Substitutions in a minibinder against the molybdopterin synthase sulfur carrier subunit

The target is the molybdopterin synthase sulfur carrier subunit from Pseudomonadota.

Target sequence: MLTVILPESLATLYTSGEKKLTVEGKTLRNVVKNLNDRFPGLDKALNEEAISVAIDGEIYQDAFLEKLDNVQEICFLPRIGGGYI

Starting binder sequence: GPYLPEEQFGATYIDENGNKIYLIVPYLQSKKDPNLFLAKEVEFYHVTKDGDMLHFVFKVKEKLYTEDEVNALMEDAKKKGLAKVKAAQ

None of these binders has been made or assayed, and all structures and effects on binding are predictions.

1. Glu7Arg is predicted to boost binding over the starting design. The glutamate, on the binder's first strand, only grazes target Gln61, whereas arginine lies against it and forms a salt bridge with target Asp62. The charge reversal probably pays because it places a cation beside a target carboxylate. This design becomes the incumbent, the best so far and the basis for further substitution.

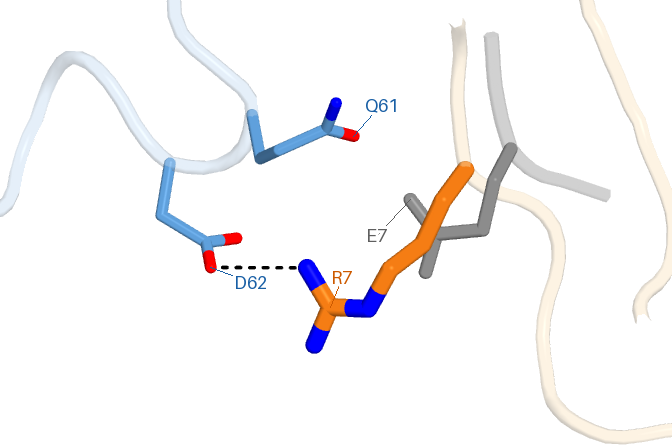
Glu7Arg beside target Gln61 and Asp62, with the old side chain in gray, the new one in orange and target residues in blue. Each close-up shows one of several predicted models, with close polar atoms joined by dashes; a bond that most other predictions lack is treated as absent in the text.

2. With Gly51Ala, predicted affinity is higher. Glycine, in the binder's fifth strand, makes only glancing contact with the target. Alanine rests against target Ile5, Lys19 and Lys20, and its backbone hydrogen-bonds to Lys19. The methyl group plausibly fills a small gap while stiffening the strand. Ala51 joins Arg7 in the incumbent.

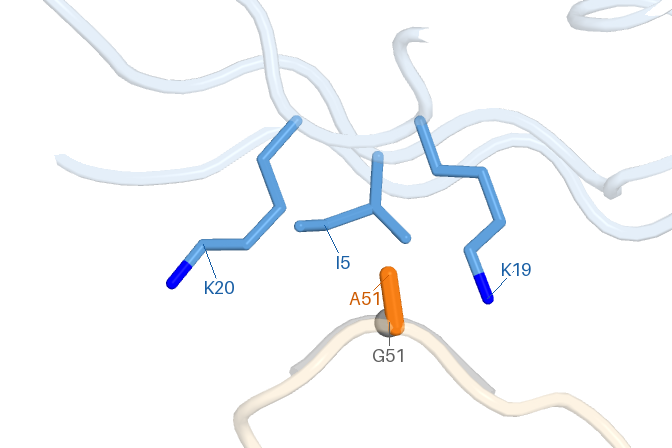
Gly51Ala with target Ile5, Lys19 and Lys20.

3. Thr12Ser leaves predicted affinity about the same. Both residues hydrogen-bond from the first strand to the backbone of target Gly57, but only threonine also packs against it. Its methyl group thus appears dispensable. The incumbent retains Thr12.

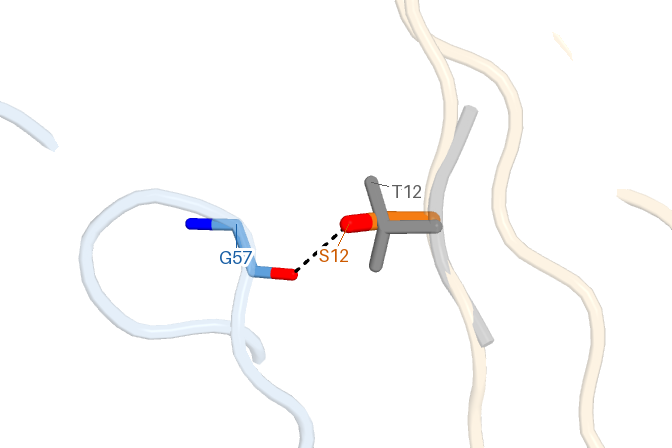
Thr12Ser next to target Gly57.

4. Arg7Gln is expected to hurt. Neutral glutamine gives up the salt bridge to target Asp62 and scarcely reaches Gln61. Binder Glu6 and Gln8 gain contacts with Gln61, but these apparently cannot replace the charge pair, and Arg7 stays.

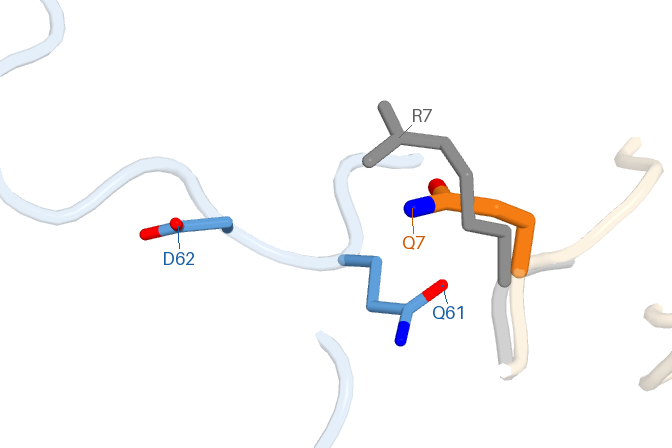
Arg7Gln with target Gln61 and Asp62.

5. Leu54Trp makes no appreciable difference to predicted binding. Either side chain, on the fifth strand, lies against Gly83 and Tyr84 near the target's C-terminus. Binder Asp52 and Phe56 pick up contacts with this tail, to no net benefit. Leu54 is kept.

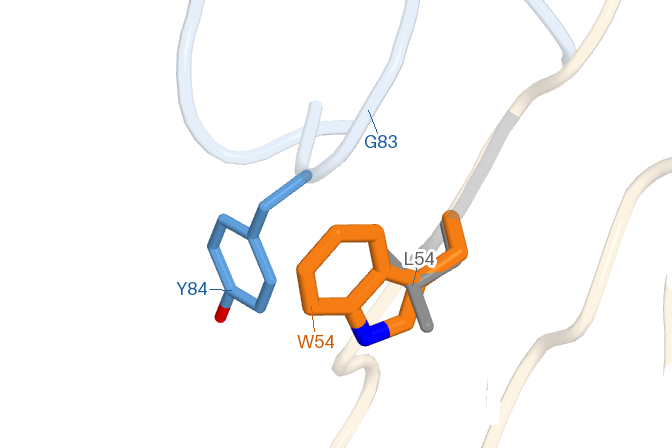
Leu54Trp against target Gly83 and Tyr84.

6. Glu41Thr is predicted to be neutral. The fourth-strand glutamate forms a salt bridge with target Arg79, while threonine has no lasting contact with the target. The bridge may be redundant, since binder Glu6 and Glu43 also pair with that arginine. The incumbent is unchanged.

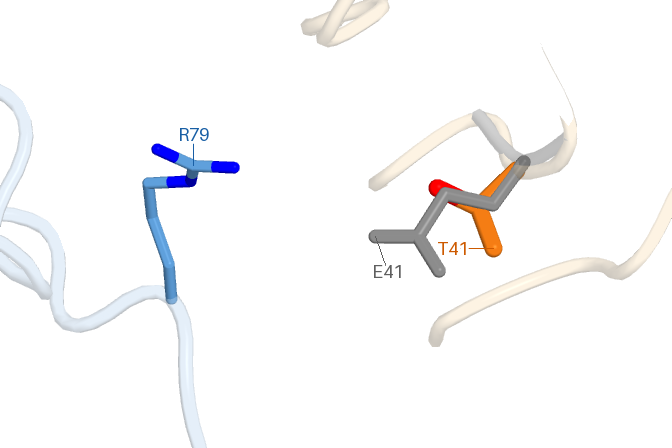
Glu41Thr near target Arg79.

7. After Ala88Glu, predicted affinity is essentially unaltered. Alanine, at the end of the binder's helix, makes a backbone hydrogen bond to target Tyr84, which the glutamate merely brushes. This bond seems to contribute little, and the substitution is not adopted.

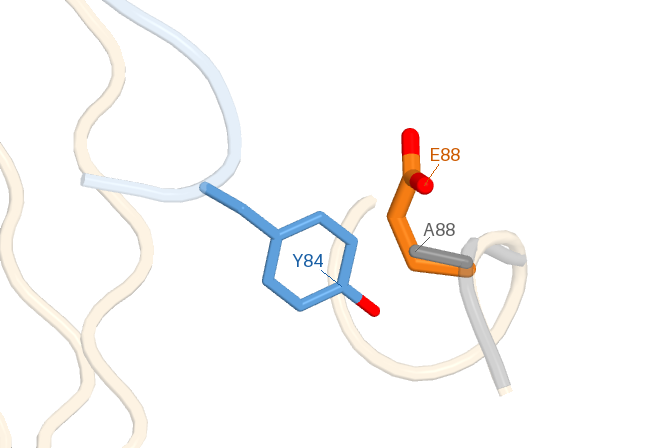
Ala88Glu beside target Tyr84.

8. Gln8Lys is expected neither to help nor to hurt. Lysine preserves this first-strand position's hydrogen bond to target Ser52 and its backbone hydrogen bond to Gln61. Packing against target Ile59 is lost, while binder His55 gains contacts with target Gly81 and Gly82. Either long polar side chain appears adequate, and Gln8 remains.

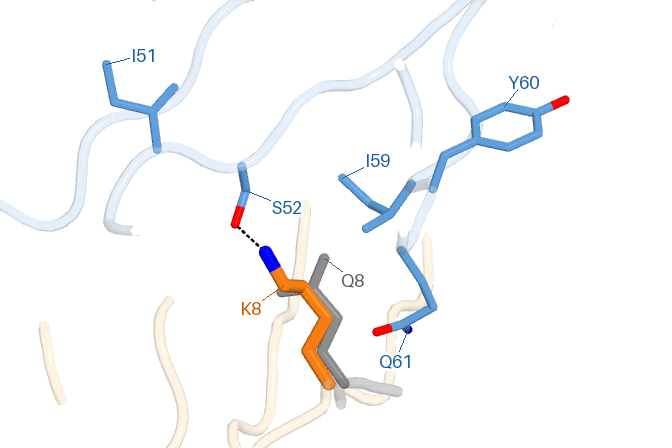
Gln8Lys among target Ile51, Ser52, Ile59, Tyr60 and Gln61.

9. Lys49Ile has no clear effect on predicted affinity. This binder loop residue hydrogen-bonds to target Lys20 through its backbone, which isoleucine does as well as lysine. That would explain why so different a side chain is tolerated. Lys49 is retained.

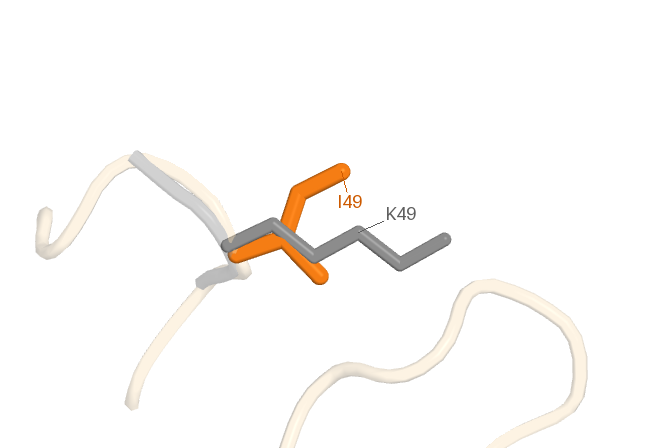
Lys49Ile, with no target residue close enough to be drawn.

10. Asp52Glu is predicted to diminish binding, although both acids form a salt bridge from the fifth strand to target Lys19. Elsewhere, the binder gains contacts with target Tyr84, but its Gln8 leaves target Ile59, and its Pro26 and Glu41 leave target Arg79. The longer side chain may keep its bridge at the expense of the wider fit, though the contacts give no clear cause. Asp52 stays.

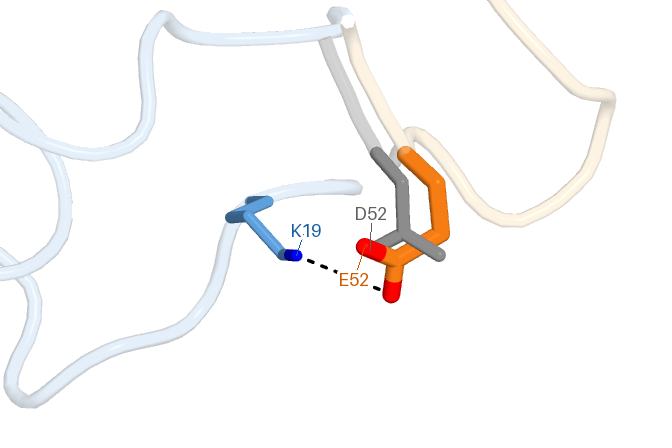
Asp52Glu with target Lys19.

11. Predicted affinity is lower with Arg7Thr. Threonine hydrogen-bonds to target Gln61 but makes no bridge to Asp62. Binder Glu6 also loses its salt bridge to target Arg79, and binder Gln8 its backbone bond to Gln61. Glutamate, glutamine and threonine all fall short of arginine, which suggests that reach and positive charge matter here. The incumbent keeps Arg7.

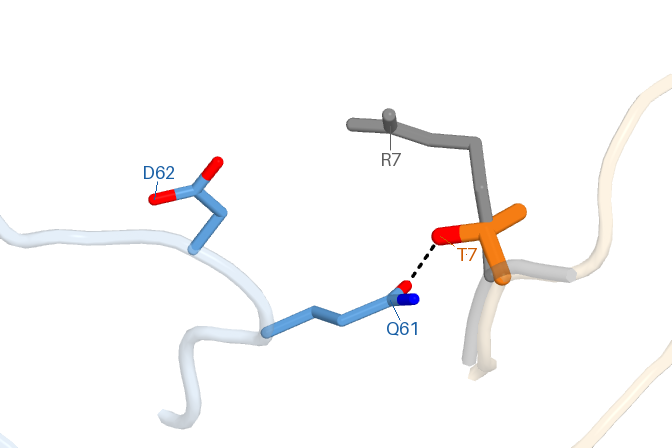
Arg7Thr beside target Gln61 and Asp62.

12. Glu41Ser leaves predicted binding much as it was. Like threonine, serine forfeits the salt bridge to target Arg79 and finds no stable partner, again implying that this bridge is expendable. The substitution is not carried forward.

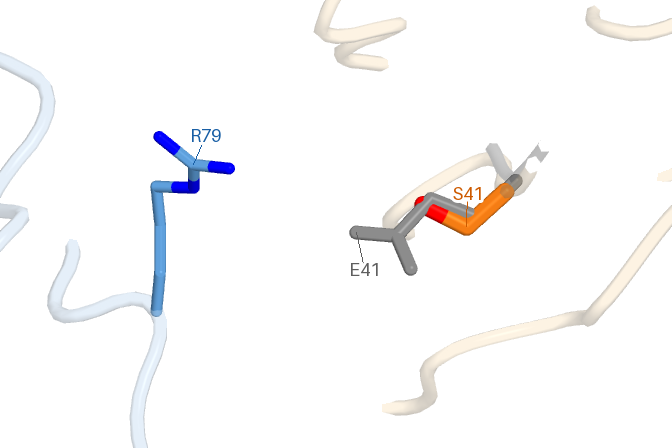
Glu41Ser near target Arg79.

13. Asp50Tyr is expected to have little effect on affinity. From this binder loop, aspartate and tyrosine alike only skim target Lys19 and Lys20. The ring finds no surface to cover, and removing the charge has no evident cost. Asp50 remains.

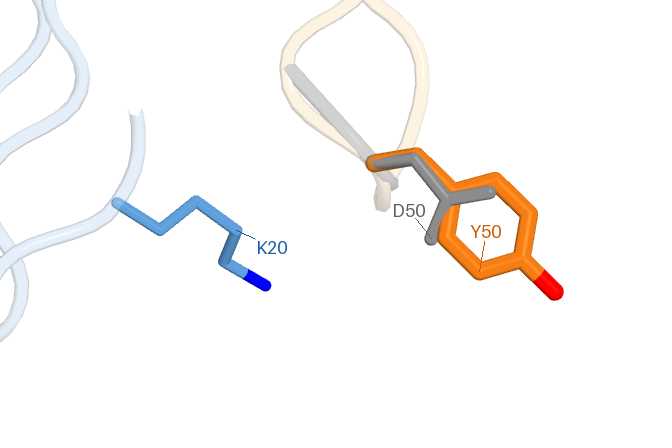
Asp50Tyr near target Lys20.

14. With Lys20Arg, predicted affinity holds steady. Arginine maintains the salt bridge from the binder's second strand to target Glu73 and adds packing against target Gly57. Either cation seems to serve, and the incumbent keeps its lysine.

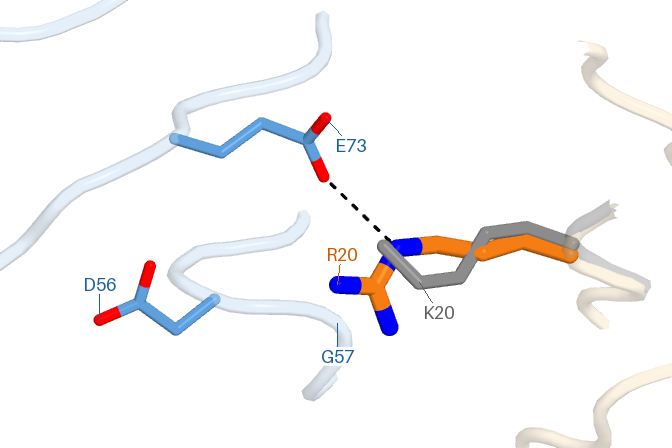
Binder Lys20Arg with target Asp56, Gly57 and Glu73.

15. Met53His is expected to reduce affinity sharply. In the incumbent, this fifth-strand methionine nestles against target Pro7, Leu77 and Ile85, and shares a main-chain hydrogen bond with Ile85. Histidine holds only the Pro7 contact, and hydrogen bonds from binder Ala51 to target Lys19 and from binder His55 to target Gly81 also disappear. A rigid, polar ring is probably a poor match for a hydrophobic patch to which flexible methionine can mould itself. Met53 is kept.

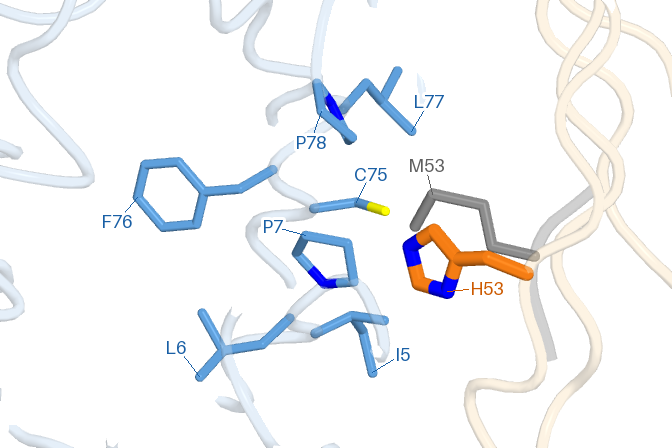
Met53His among target Ile5, Pro7, Cys75, Leu77 and Pro78.

16. Asp50Glu brings no real change in predicted binding. Even the longer acid stays at the fringe of target Lys19 and Lys20, forming no salt bridge. As with tyrosine, the position appears peripheral, and the incumbent stands.

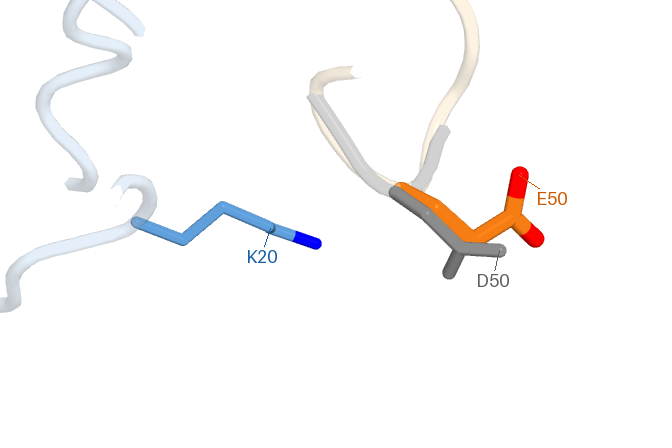
Asp50Glu near target Lys20.

17. Glu43Trp is expected to enhance affinity. The fourth-strand glutamate packs and pairs with target Arg79, whereas tryptophan gives up the salt bridge and spreads across Arg79, Ile80 and Gly81. The binder also shifts on the target: its Glu6 reaches target Tyr84 and Ile85, its Pro26 moves from target Arg79 to Gly83, and its Glu41 lets go of Arg79. The broad indole likely gives the target's tail a platform worth more than the lost charge pairs. Trp43 enters the incumbent.

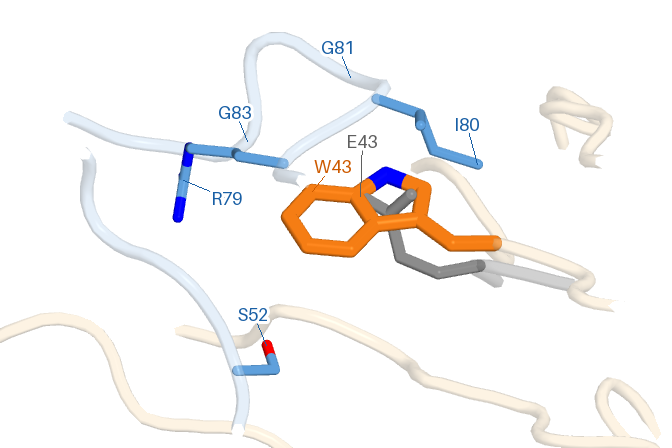
Glu43Trp with target Ser52, Arg79, Ile80, Gly81 and Gly83.

18. Ala11Leu leaves predicted affinity where it was. At this first-strand position, leucine makes no more than the marginal contact that alanine has with target Ile59, so the added bulk seems to go unused. Ala11 stays.

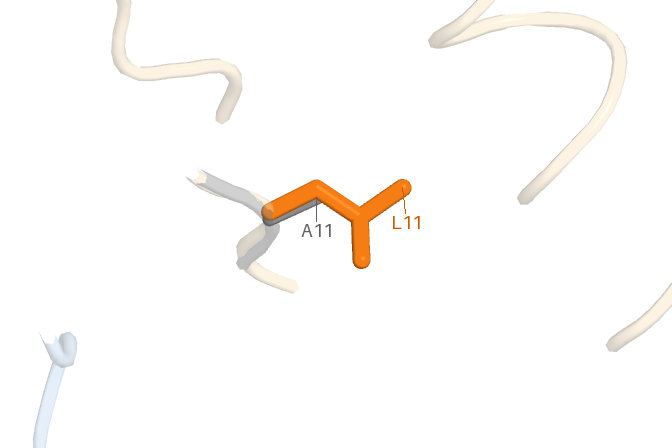
Ala11Leu, with no target residue near enough to be shown.

19. Glu41Thr, now made alongside Trp43, is predicted to diminish binding. In the shifted complex, the glutamate hydrogen-bonds to the backbone of target Gly82 and Gly83, while threonine hardly reaches Gly82. Binder Glu6 loses target Arg79 and Ile85, and binder Pro26 loses Gly83, despite new backbone bonds from binder Ala39 and Lys40 to target Tyr84. A residue that was expendable in rounds 6 and 12 seems to have acquired a role in holding the tail. Glu41 is retained.

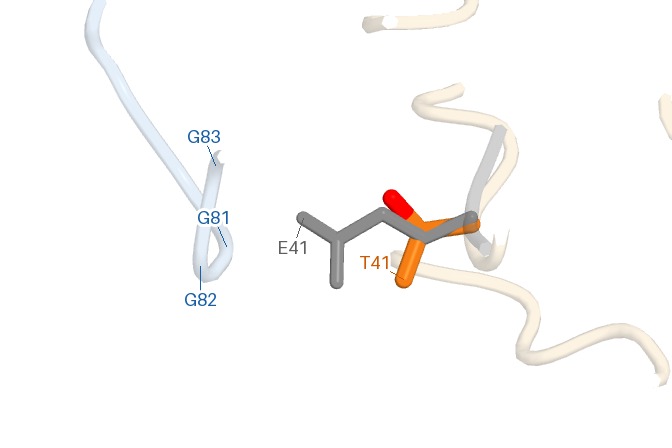
Glu41Thr beside target Gly81, Gly82 and Gly83.

The best design overall is Glu7Arg/Gly51Ala/Glu43Trp, from round 17. Its predicted affinity is far higher than that of the starting binder, and its interface is modelled with confidence.

Final binder sequence: GPYLPERQFGATYIDENGNKIYLIVPYLQSKKDPNLFLAKEVWFYHVTKDADMLHFVFKVKEKLYTEDEVNALMEDAKKKGLAKVKAAQ

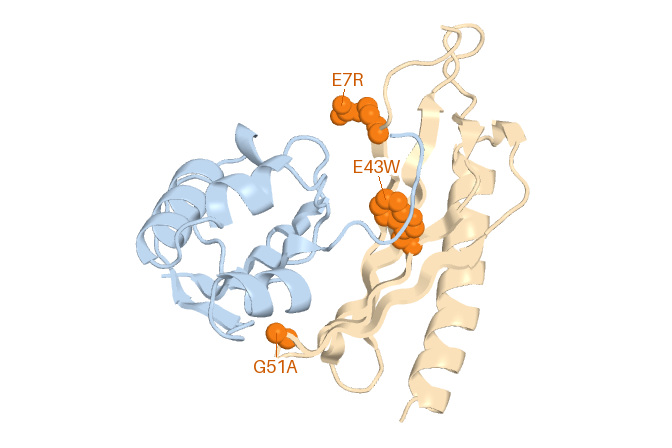
The final complex, with the target in pale blue, the binder in pale orange and the side chains that differ from the start as orange spheres.

The predictions favor a binder that covers the target's hydrophobic strand surface with nonpolar side chains. Binder Met53, against target Leu77 and Pro78 in the final model, is the most sensitive position examined. Beside it, the small methyl group of Ala51 suits target Ile5 and Lys19. Binder Tyr22, Ile24, Tyr45 and Val47 complete the cover over target Ile5, Ala54, Ile59, Cys75 and Leu77, although their importance is inferred from contacts alone.

Along the target's glycine-rich tail, the predictions favor a large aromatic residue at binder position 43, lying over Arg79 to Gly81. With that ring in place, they also favor glutamate at 41 to bond with the backbone of target Gly82 and Gly83. Around the edges, the preferred partners are arginine at binder position 7 for target Asp62, aspartate at 52 for target Lys19, and either lysine or arginine at 20 for target Glu73. Binder positions 8 and 12 accept other hydrogen-bonding side chains, while the alternatives tried at 11, 49, 50, 54 and 88 offer no predicted gain.

The changes to avoid, on these predictions, are a polar ring at binder position 53, an acidic or neutral polar residue at 7, a longer acid at 52, and shortening Glu41 once Trp43 is present.